# Editing a minibinder against a Mor domain protein

The target is a Mor transcription activator domain-containing protein from the Bacteroidota/Chlorobiota group.

Target sequence: MNDIFEKIEREDLTEDLTLIADAMGIDVVRNLMRTLSGMYIYIPRVSRLERFVKRYMTENAERPFKEIALDLNVSSQYLWKLRRNSGK

Starting binder: SMTLREKAYALASIMSEGLLKNAEEVESEVEPDEEAISKGKESYIVIFTARDKNGKPTVPVFKISPP

The two are predicted to dock like this:
Amino acid sequence: MNDIFEKIEREDLTEDLTLIADAMGIDVVRNLMRTLSGMYIYIPRVSRLERFVKRYMTENAERPFKEIALDLNVSSQYLWKLRRNSGK
Amino acid sequence: SMTLREKAYALASIMSEGLLKNAEEVESEVEPDEEAISKGKESYIVIFTARDKNGKPTVPVFKISPP
Repeated sequence: MNDIFEKIEREDLTEDLTLIADAMGIDVVRNLMRTLSGMYIYIPRVSRLERFVKRYMTENAERPFKEIALDLNVSSQYLWKLRRNSGK
Repeated sequence: SMTLREKAYALASIMSEGLLKNAEEVESEVEPDEEAISKGKESYIVIFTARDKNGKPTVPVFKISPP
């Protein structure tokens, strides 16, 4: 059986797909193309997901902001501003 | 053919396998993107929590929508 997606190499990929292949392996990219081609897949920074960040902070309220910020790959300053703006 | 919701779960499955090659644990969550829905667009958010052997988490996030 000839699976065309198995013939795709890293050098064939677009810049965005190359980033995914470097992070997770080219087989992930092949599976994405096999199953999800033609879709728009956008990778936002976590800081763009304010509802999720607020929920994560609430669920981890016992932990220092520095640890939460490391989990989310944001600054502690960002979390402080977000907490202040959400009605304290 | 697959619905967008089913495609979001497929994205979760595919990316979880990729993340597990470098992480000890991976959890995923699939949610409707309510911001996009408020603008009349269908979209889903897929959120992962991946932990390495030292317990350090990362939280990669993806949005998926039709063209």

Every structure and every change in binding here is predicted, not measured.

## Trial 1

What is your call on the binder edit P66A: keep, cut, or indifferent? Indifferent; predicted binding is flat. With either proline or alanine in this loop, the binder cannot be placed reliably on the target. The starting design remains the reference, the best design so far, on which each trial builds.

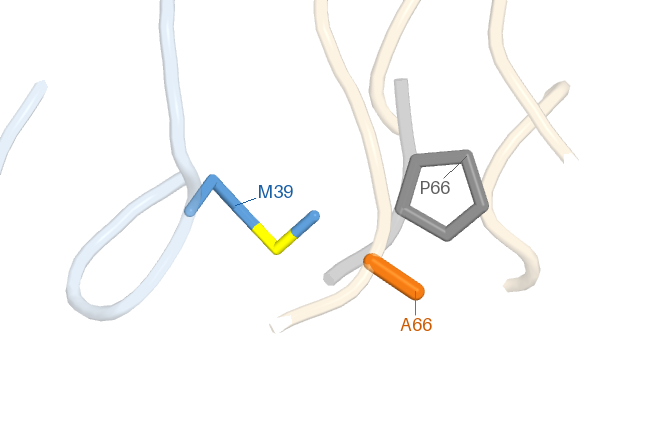
P66A near target M39, with the old side chain gray, the new one orange and target residues blue. Dashes in these pictures mark polar contacts in a single prediction; only those that persist from model to model count as bonds in the text.

## Trial 2

Are L11Y, G18M and I64R together harmful or helpful? Harmful, by prediction. They enlarge two residues in the binder's first helix and put a charge in its fourth strand. Neither design docks convincingly, so contacts cannot explain the decline, and the edits are dropped.

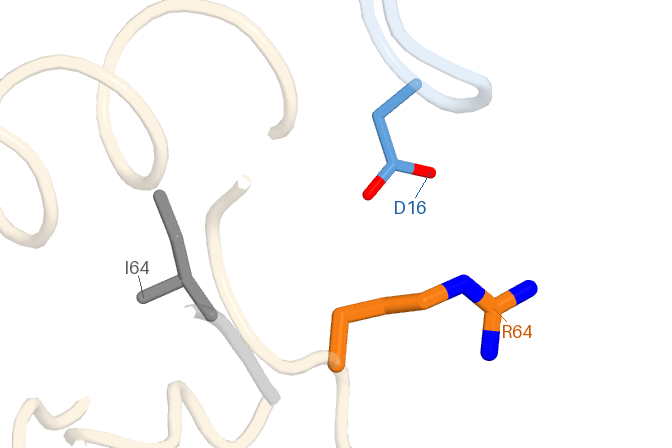
I64R near target D16, with the old binder laid onto the new pose.

## Trial 3

Can you say whether P66R hurts or helps binding? It helps, in the model. The binder now takes a definite position, with its R66 against target M39. Arginine's long hydrocarbon stem may reach a surface that proline and alanine cannot. P66R enters the reference.

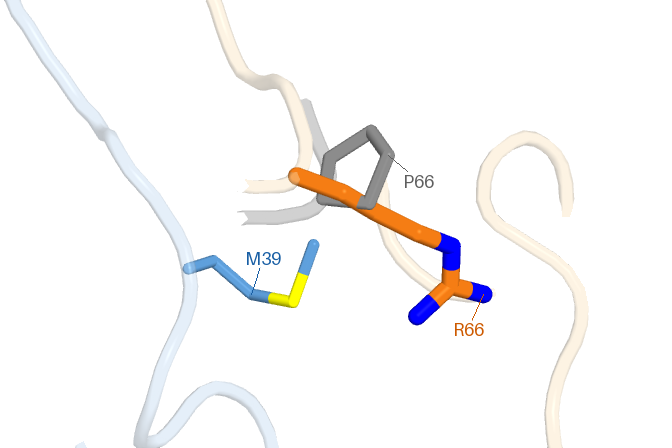
P66R beside target M39.

## Trial 4

Would V61P help or hurt the interaction? Hurt, as computed. V61, in the binder's fourth strand, rests against target P44 and L49, while the variant has no dependable placement. Proline restricts the backbone and lacks an amide hydrogen, so it probably distorts the strand. Valine stays.

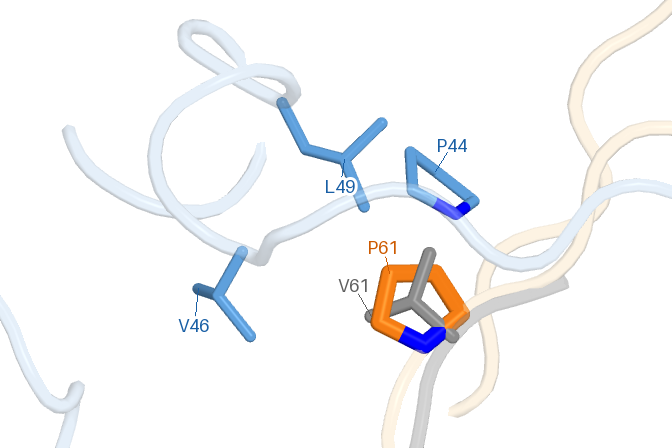
V61P with target P44, V46 and L49.

## Trial 5

Is this binder improved by N22M? It appears not; predicted binding worsens sharply. N22, in the binder's first helix, hydrogen-bonds to the backbone of target A23. Methionine's side chain cannot do that, and the docking becomes uncertain, though the lost bond need not be the cause. The edit is discarded.

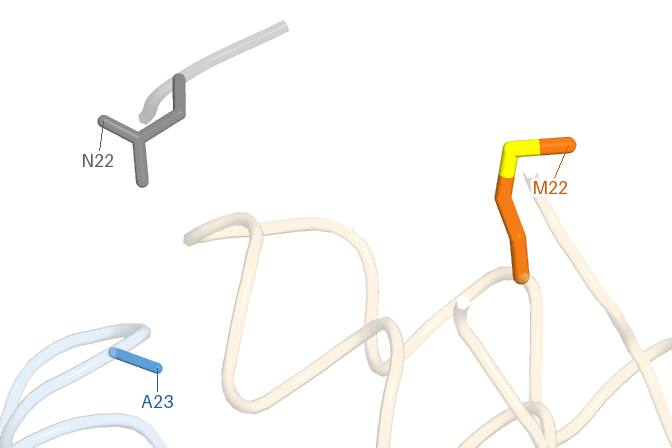
N22M near target A23, with the variant laid onto the earlier design's pose.

## Trial 6

Your call on K7V: keep, cut, or indifferent? Cut; modelled binding is far worse. From the binder's first helix, K7 hydrogen-bonds to the backbone of target T35 and lies along target L36 and M39. Valine has neither the reach nor the polar tip, which may be why no clear binding mode survives.

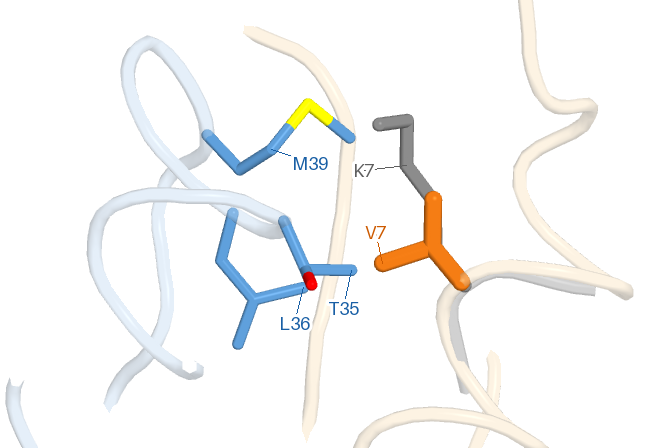
K7V with target T35, L36 and M39.

## Trial 7

Is the combination of K7Y, A10Q and S65N harmful or helpful? Harmful, the prediction suggests. Besides giving up lysine's contacts, it alters binder A10, which grazes target T35 and L36, and binder S65, whose backbone pairs with that of target Y40. The complex becomes uncertain, perhaps through crowding, but no single edit can be blamed. None is kept.

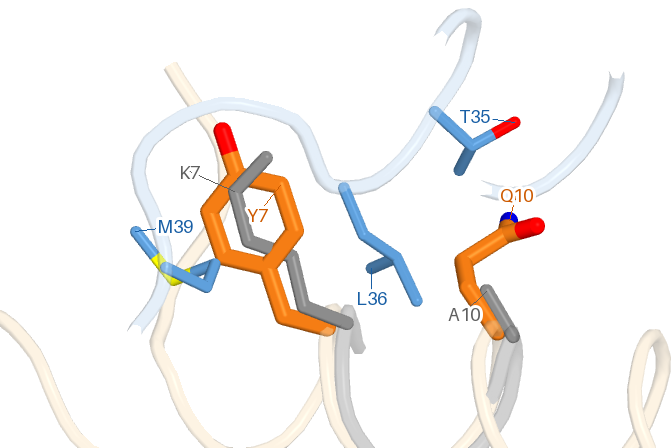
K7Y and A10Q with target T35, L36 and M39.

## Trial 8

Does P57F hurt or help binding to the target? Neither, as modelled. In the binder's third strand, both proline and phenylalanine contact target D71, an acidic residue with little to offer a larger hydrophobic ring. A salt bridge appears between binder E35 and target R48 without evident net benefit. The reference stands.

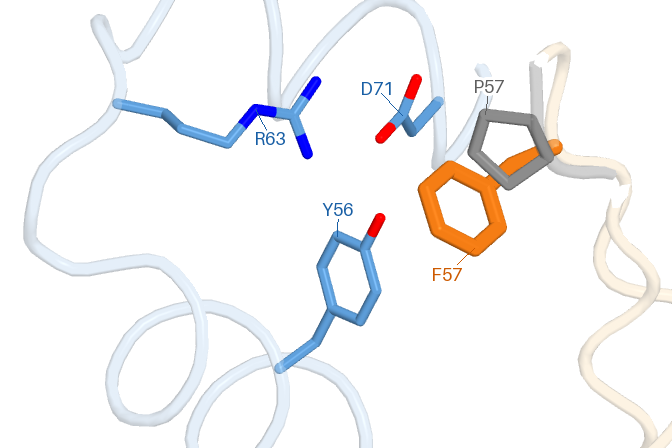
P57F with target Y56, R63 and D71.

## Trial 9

Would M2T help or hurt the interaction? Neither, really, by prediction. Binder M2, in a loop, touches target T35, whereas threonine makes no lasting contact. That contact at the chain's end seems dispensable, but with nothing gained, M2 stays.

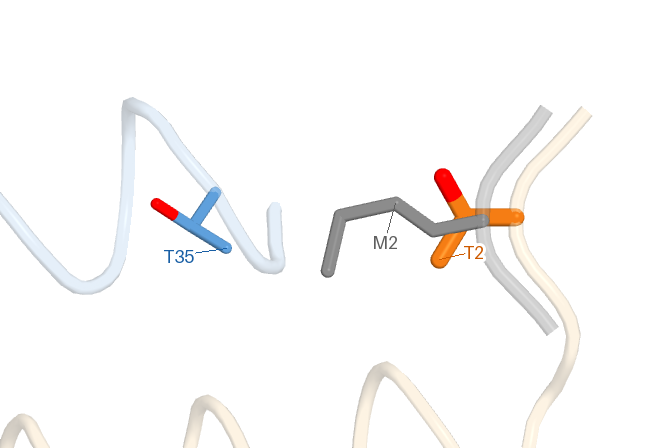
M2T near target T35.

## Trial 10

Is this binder improved by V59N? It appears not; computed binding worsens. V59, in a binder loop, sits against target F52. A polar amide is probably a poor partner for that aromatic ring, and the variant cannot be docked with confidence. It is set aside.

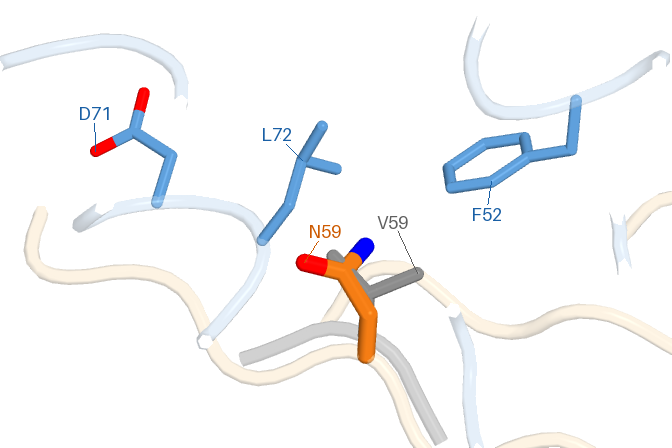
V59N with target F52, D71 and L72.

## Trial 11

What is the call on V59I: keep, cut, or indifferent? Keep; predicted binding improves. Isoleucine holds the contact with target F52 and also reaches target Y56 and D71. Together with the asparagine result, this suggests that the site rewards hydrophobic surface and has room for an extra carbon. V59I joins the reference.

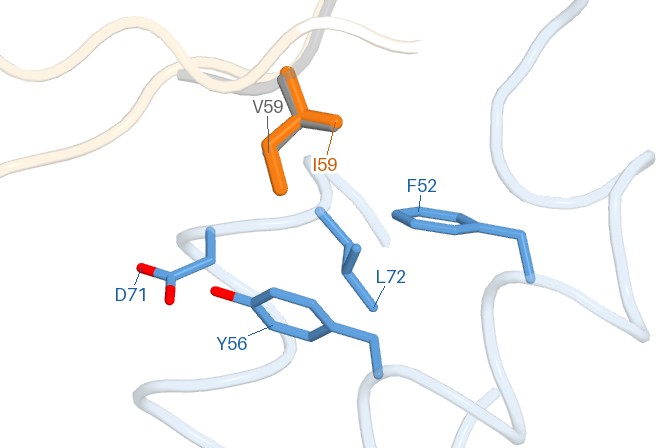
V59I with target F52, Y56, D71 and L72.

## Trial 12

Is T49I harmful or helpful? Helpful, according to the model. Threonine in the binder's second strand has no stable target contact, and isoleucine only brushes target Y56. So light a touch hardly explains the gain, though replacing a hydroxyl with hydrocarbon may extend the sheet's nonpolar face. The edit is carried forward.

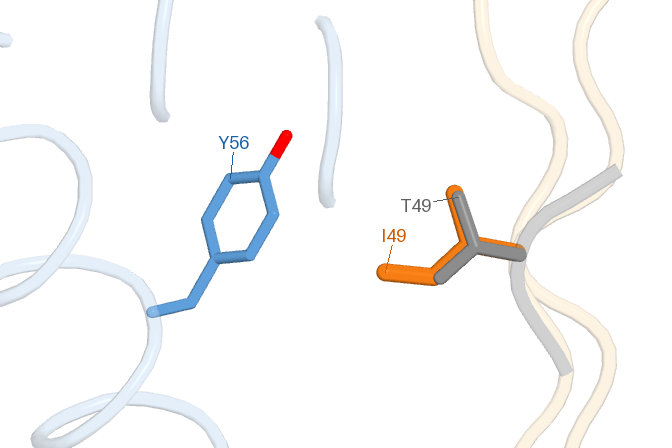
T49I near target Y56.

## Trial 13

Can you say whether V61P hurts or helps the updated reference? It hurts predicted binding badly. Binder V61 still meets target P44 and L49, and proline again leaves the placement unresolved. The added isoleucines evidently do not compensate, so valine remains.

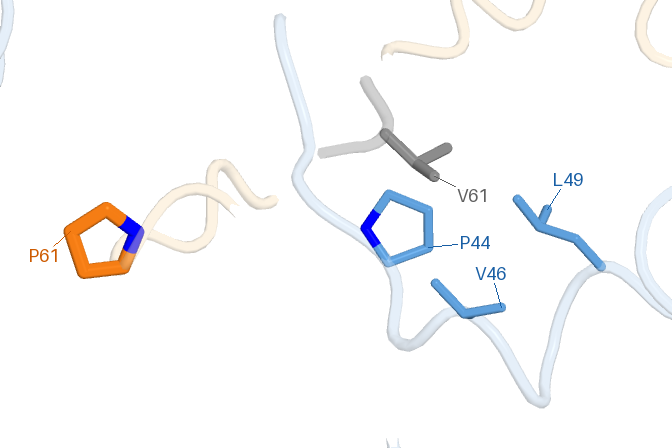
V61P with target P44, V46 and L49, the variant laid onto the earlier design's pose.

## Trial 14

Would I37A help or hurt the interaction? Neither, really, as computed. This position in the binder's second helix makes no sustained target contact with either side chain. Elsewhere, binder E34 gains a salt bridge to target R51, and binder N22 loses its bond to target A23. The reference is unchanged.

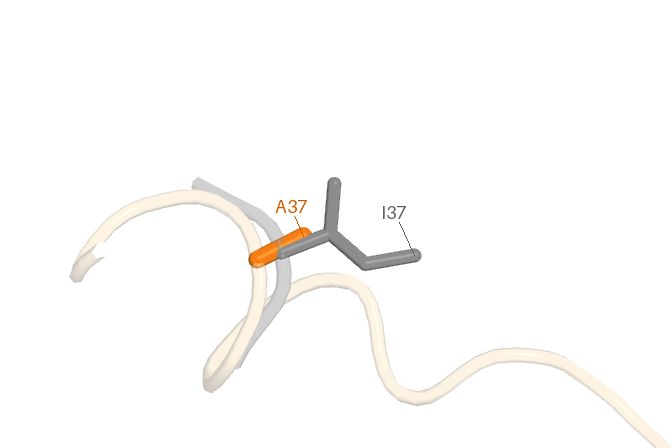
I37A, with no target residue close enough to draw.

## Trial 15

Is this binder improved by V61E? It appears not; expected binding is much worse. Glutamate brings a charge to where valine meets the nonpolar target residues P44 and L49, and no trustworthy complex emerges. Burying a charge is costly, so this position likely needs a hydrophobic side chain as well as a regular strand. The edit is rejected.

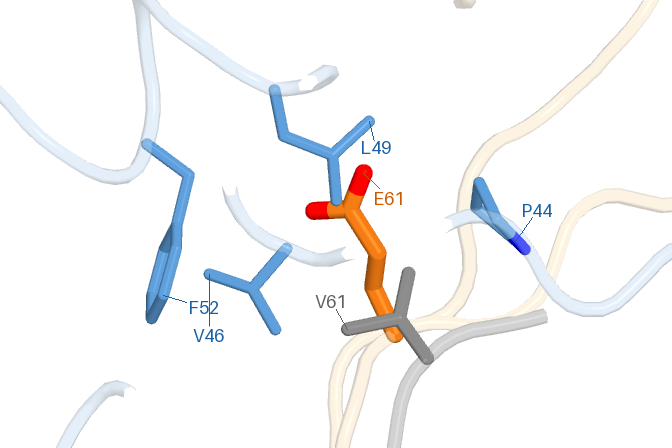
V61E with target P44, V46, L49 and F52, the variant laid onto the earlier design's pose.

## Trial 16

Your call on E29I, I45V and F48L together: keep, cut, or indifferent? Keep; modelled binding improves. In the binder's first strand, E29I trades a salt bridge with target R55 for contact with target F52. In its second, V45 touches target L49 as isoleucine does, and position 48 has no steady target partner either way.

Binder L11 also gains contact with target I41, and binder I49 with target F52. Fuller cover of that ring is a plausible cause, but no edit is tested alone. Binder N22 again loses its bond to target A23, so that loss is unlikely to explain trial 5. All three edits enter the reference.

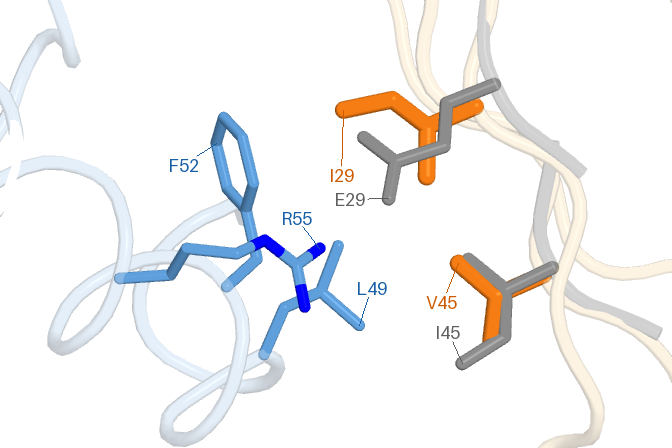
E29I and I45V with target L49, F52 and R55.

## Trial 17

Are E25S, S38A and V61P together harmful or helpful? Very harmful, by prediction, and the docking becomes unreliable. Binder E25 and S38 have no persistent target contacts, while binder V61 lies against target P44 and L49. Proline is the likeliest cause, given its effect alone. All three are dropped.

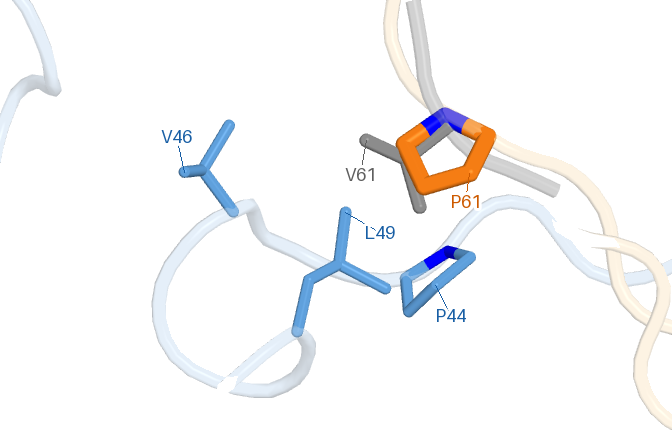
V61P beside target P44, V46 and L49.

## Trial 18

Does V61P alone hurt or help this reference? It hurts, with a large fall in computed binding. Valine's fit against target P44 and L49 gives way to an uncertain complex. Proline is therefore enough to cause a loss like that in trial 17, and it is not retained.

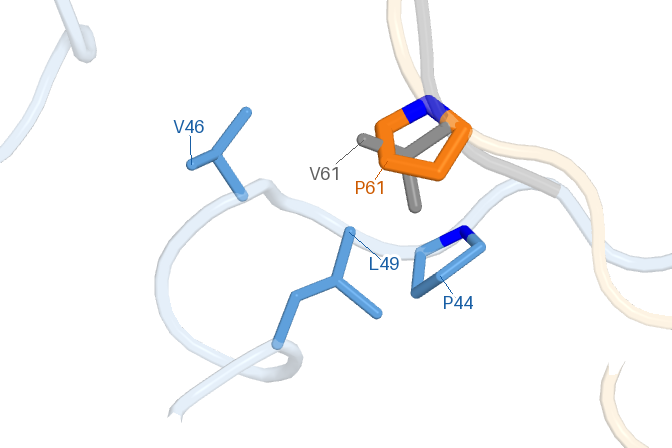
V61P near target P44, V46 and L49.

## Trial 19

Would S43Q help or hurt the interaction? Neither, really, in the model. Neither serine nor glutamine in this binder loop engages the target consistently, so the polar swap probably leaves the interface alone. Serine stays.

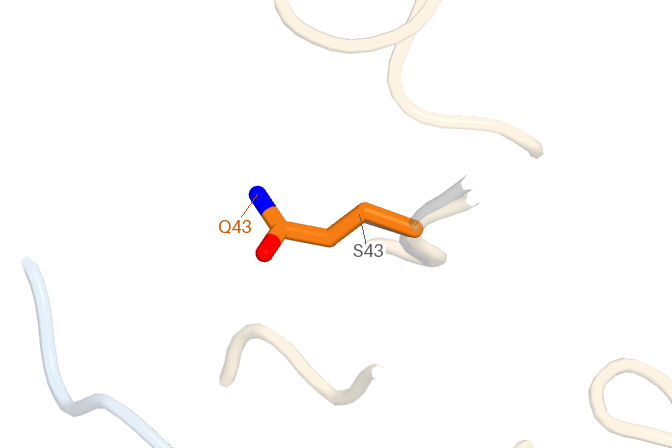
S43Q, with no target residue near enough to show.

## What the predictions favor

The best design comes from trial 16 and carries E29I, I45V, F48L, T49I, V59I and P66R. It is predicted to bind far better than the start, through a confidently modelled interface.

Final binder: SMTLREKAYALASIMSEGLLKNAEEVESIVEPDEEAISKGKESYVVILIARDKNGKPTIPVFKISRP

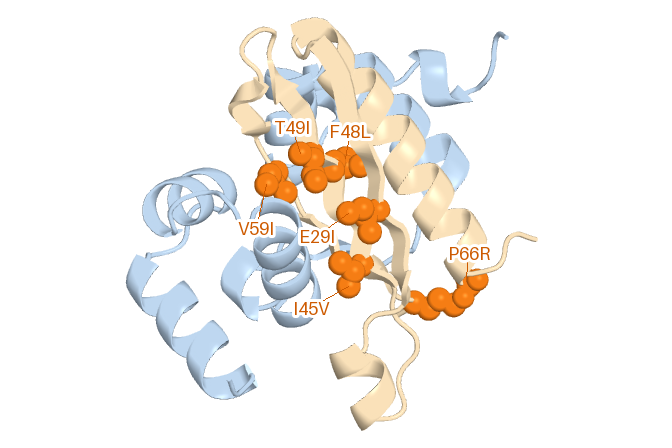
The final complex, with the target pale blue, the binder pale orange and side chains that differ from the start as orange spheres.

The predictions favor a broad hydrophobic interface. On the binder's sheet and an adjoining loop, branched nonpolar side chains cover target L49 and F52: binder I29, I47, I49 and I59 meet the ring, while binder V45, I47 and V61 meet the leucine. Binder E31 adds a salt bridge to target R55.

The binder's fourth strand pairs its backbone at K63 and S65 with target Y42 and Y40, and sets hydrophobic F62 and I64 against target I41. Just beyond, a long side chain, binder R66, reaches target M39. In the binder's first helix, nonpolar L11, I14, M15 and L19 cover target M24, L32 and L36, while binder K7 supplies a long stem and a hydrogen bond to target T35.

The changes to avoid, by these predictions, are proline or glutamate at binder position 61, a polar residue such as asparagine at 59, methionine at 22, and a short side chain such as valine at 7.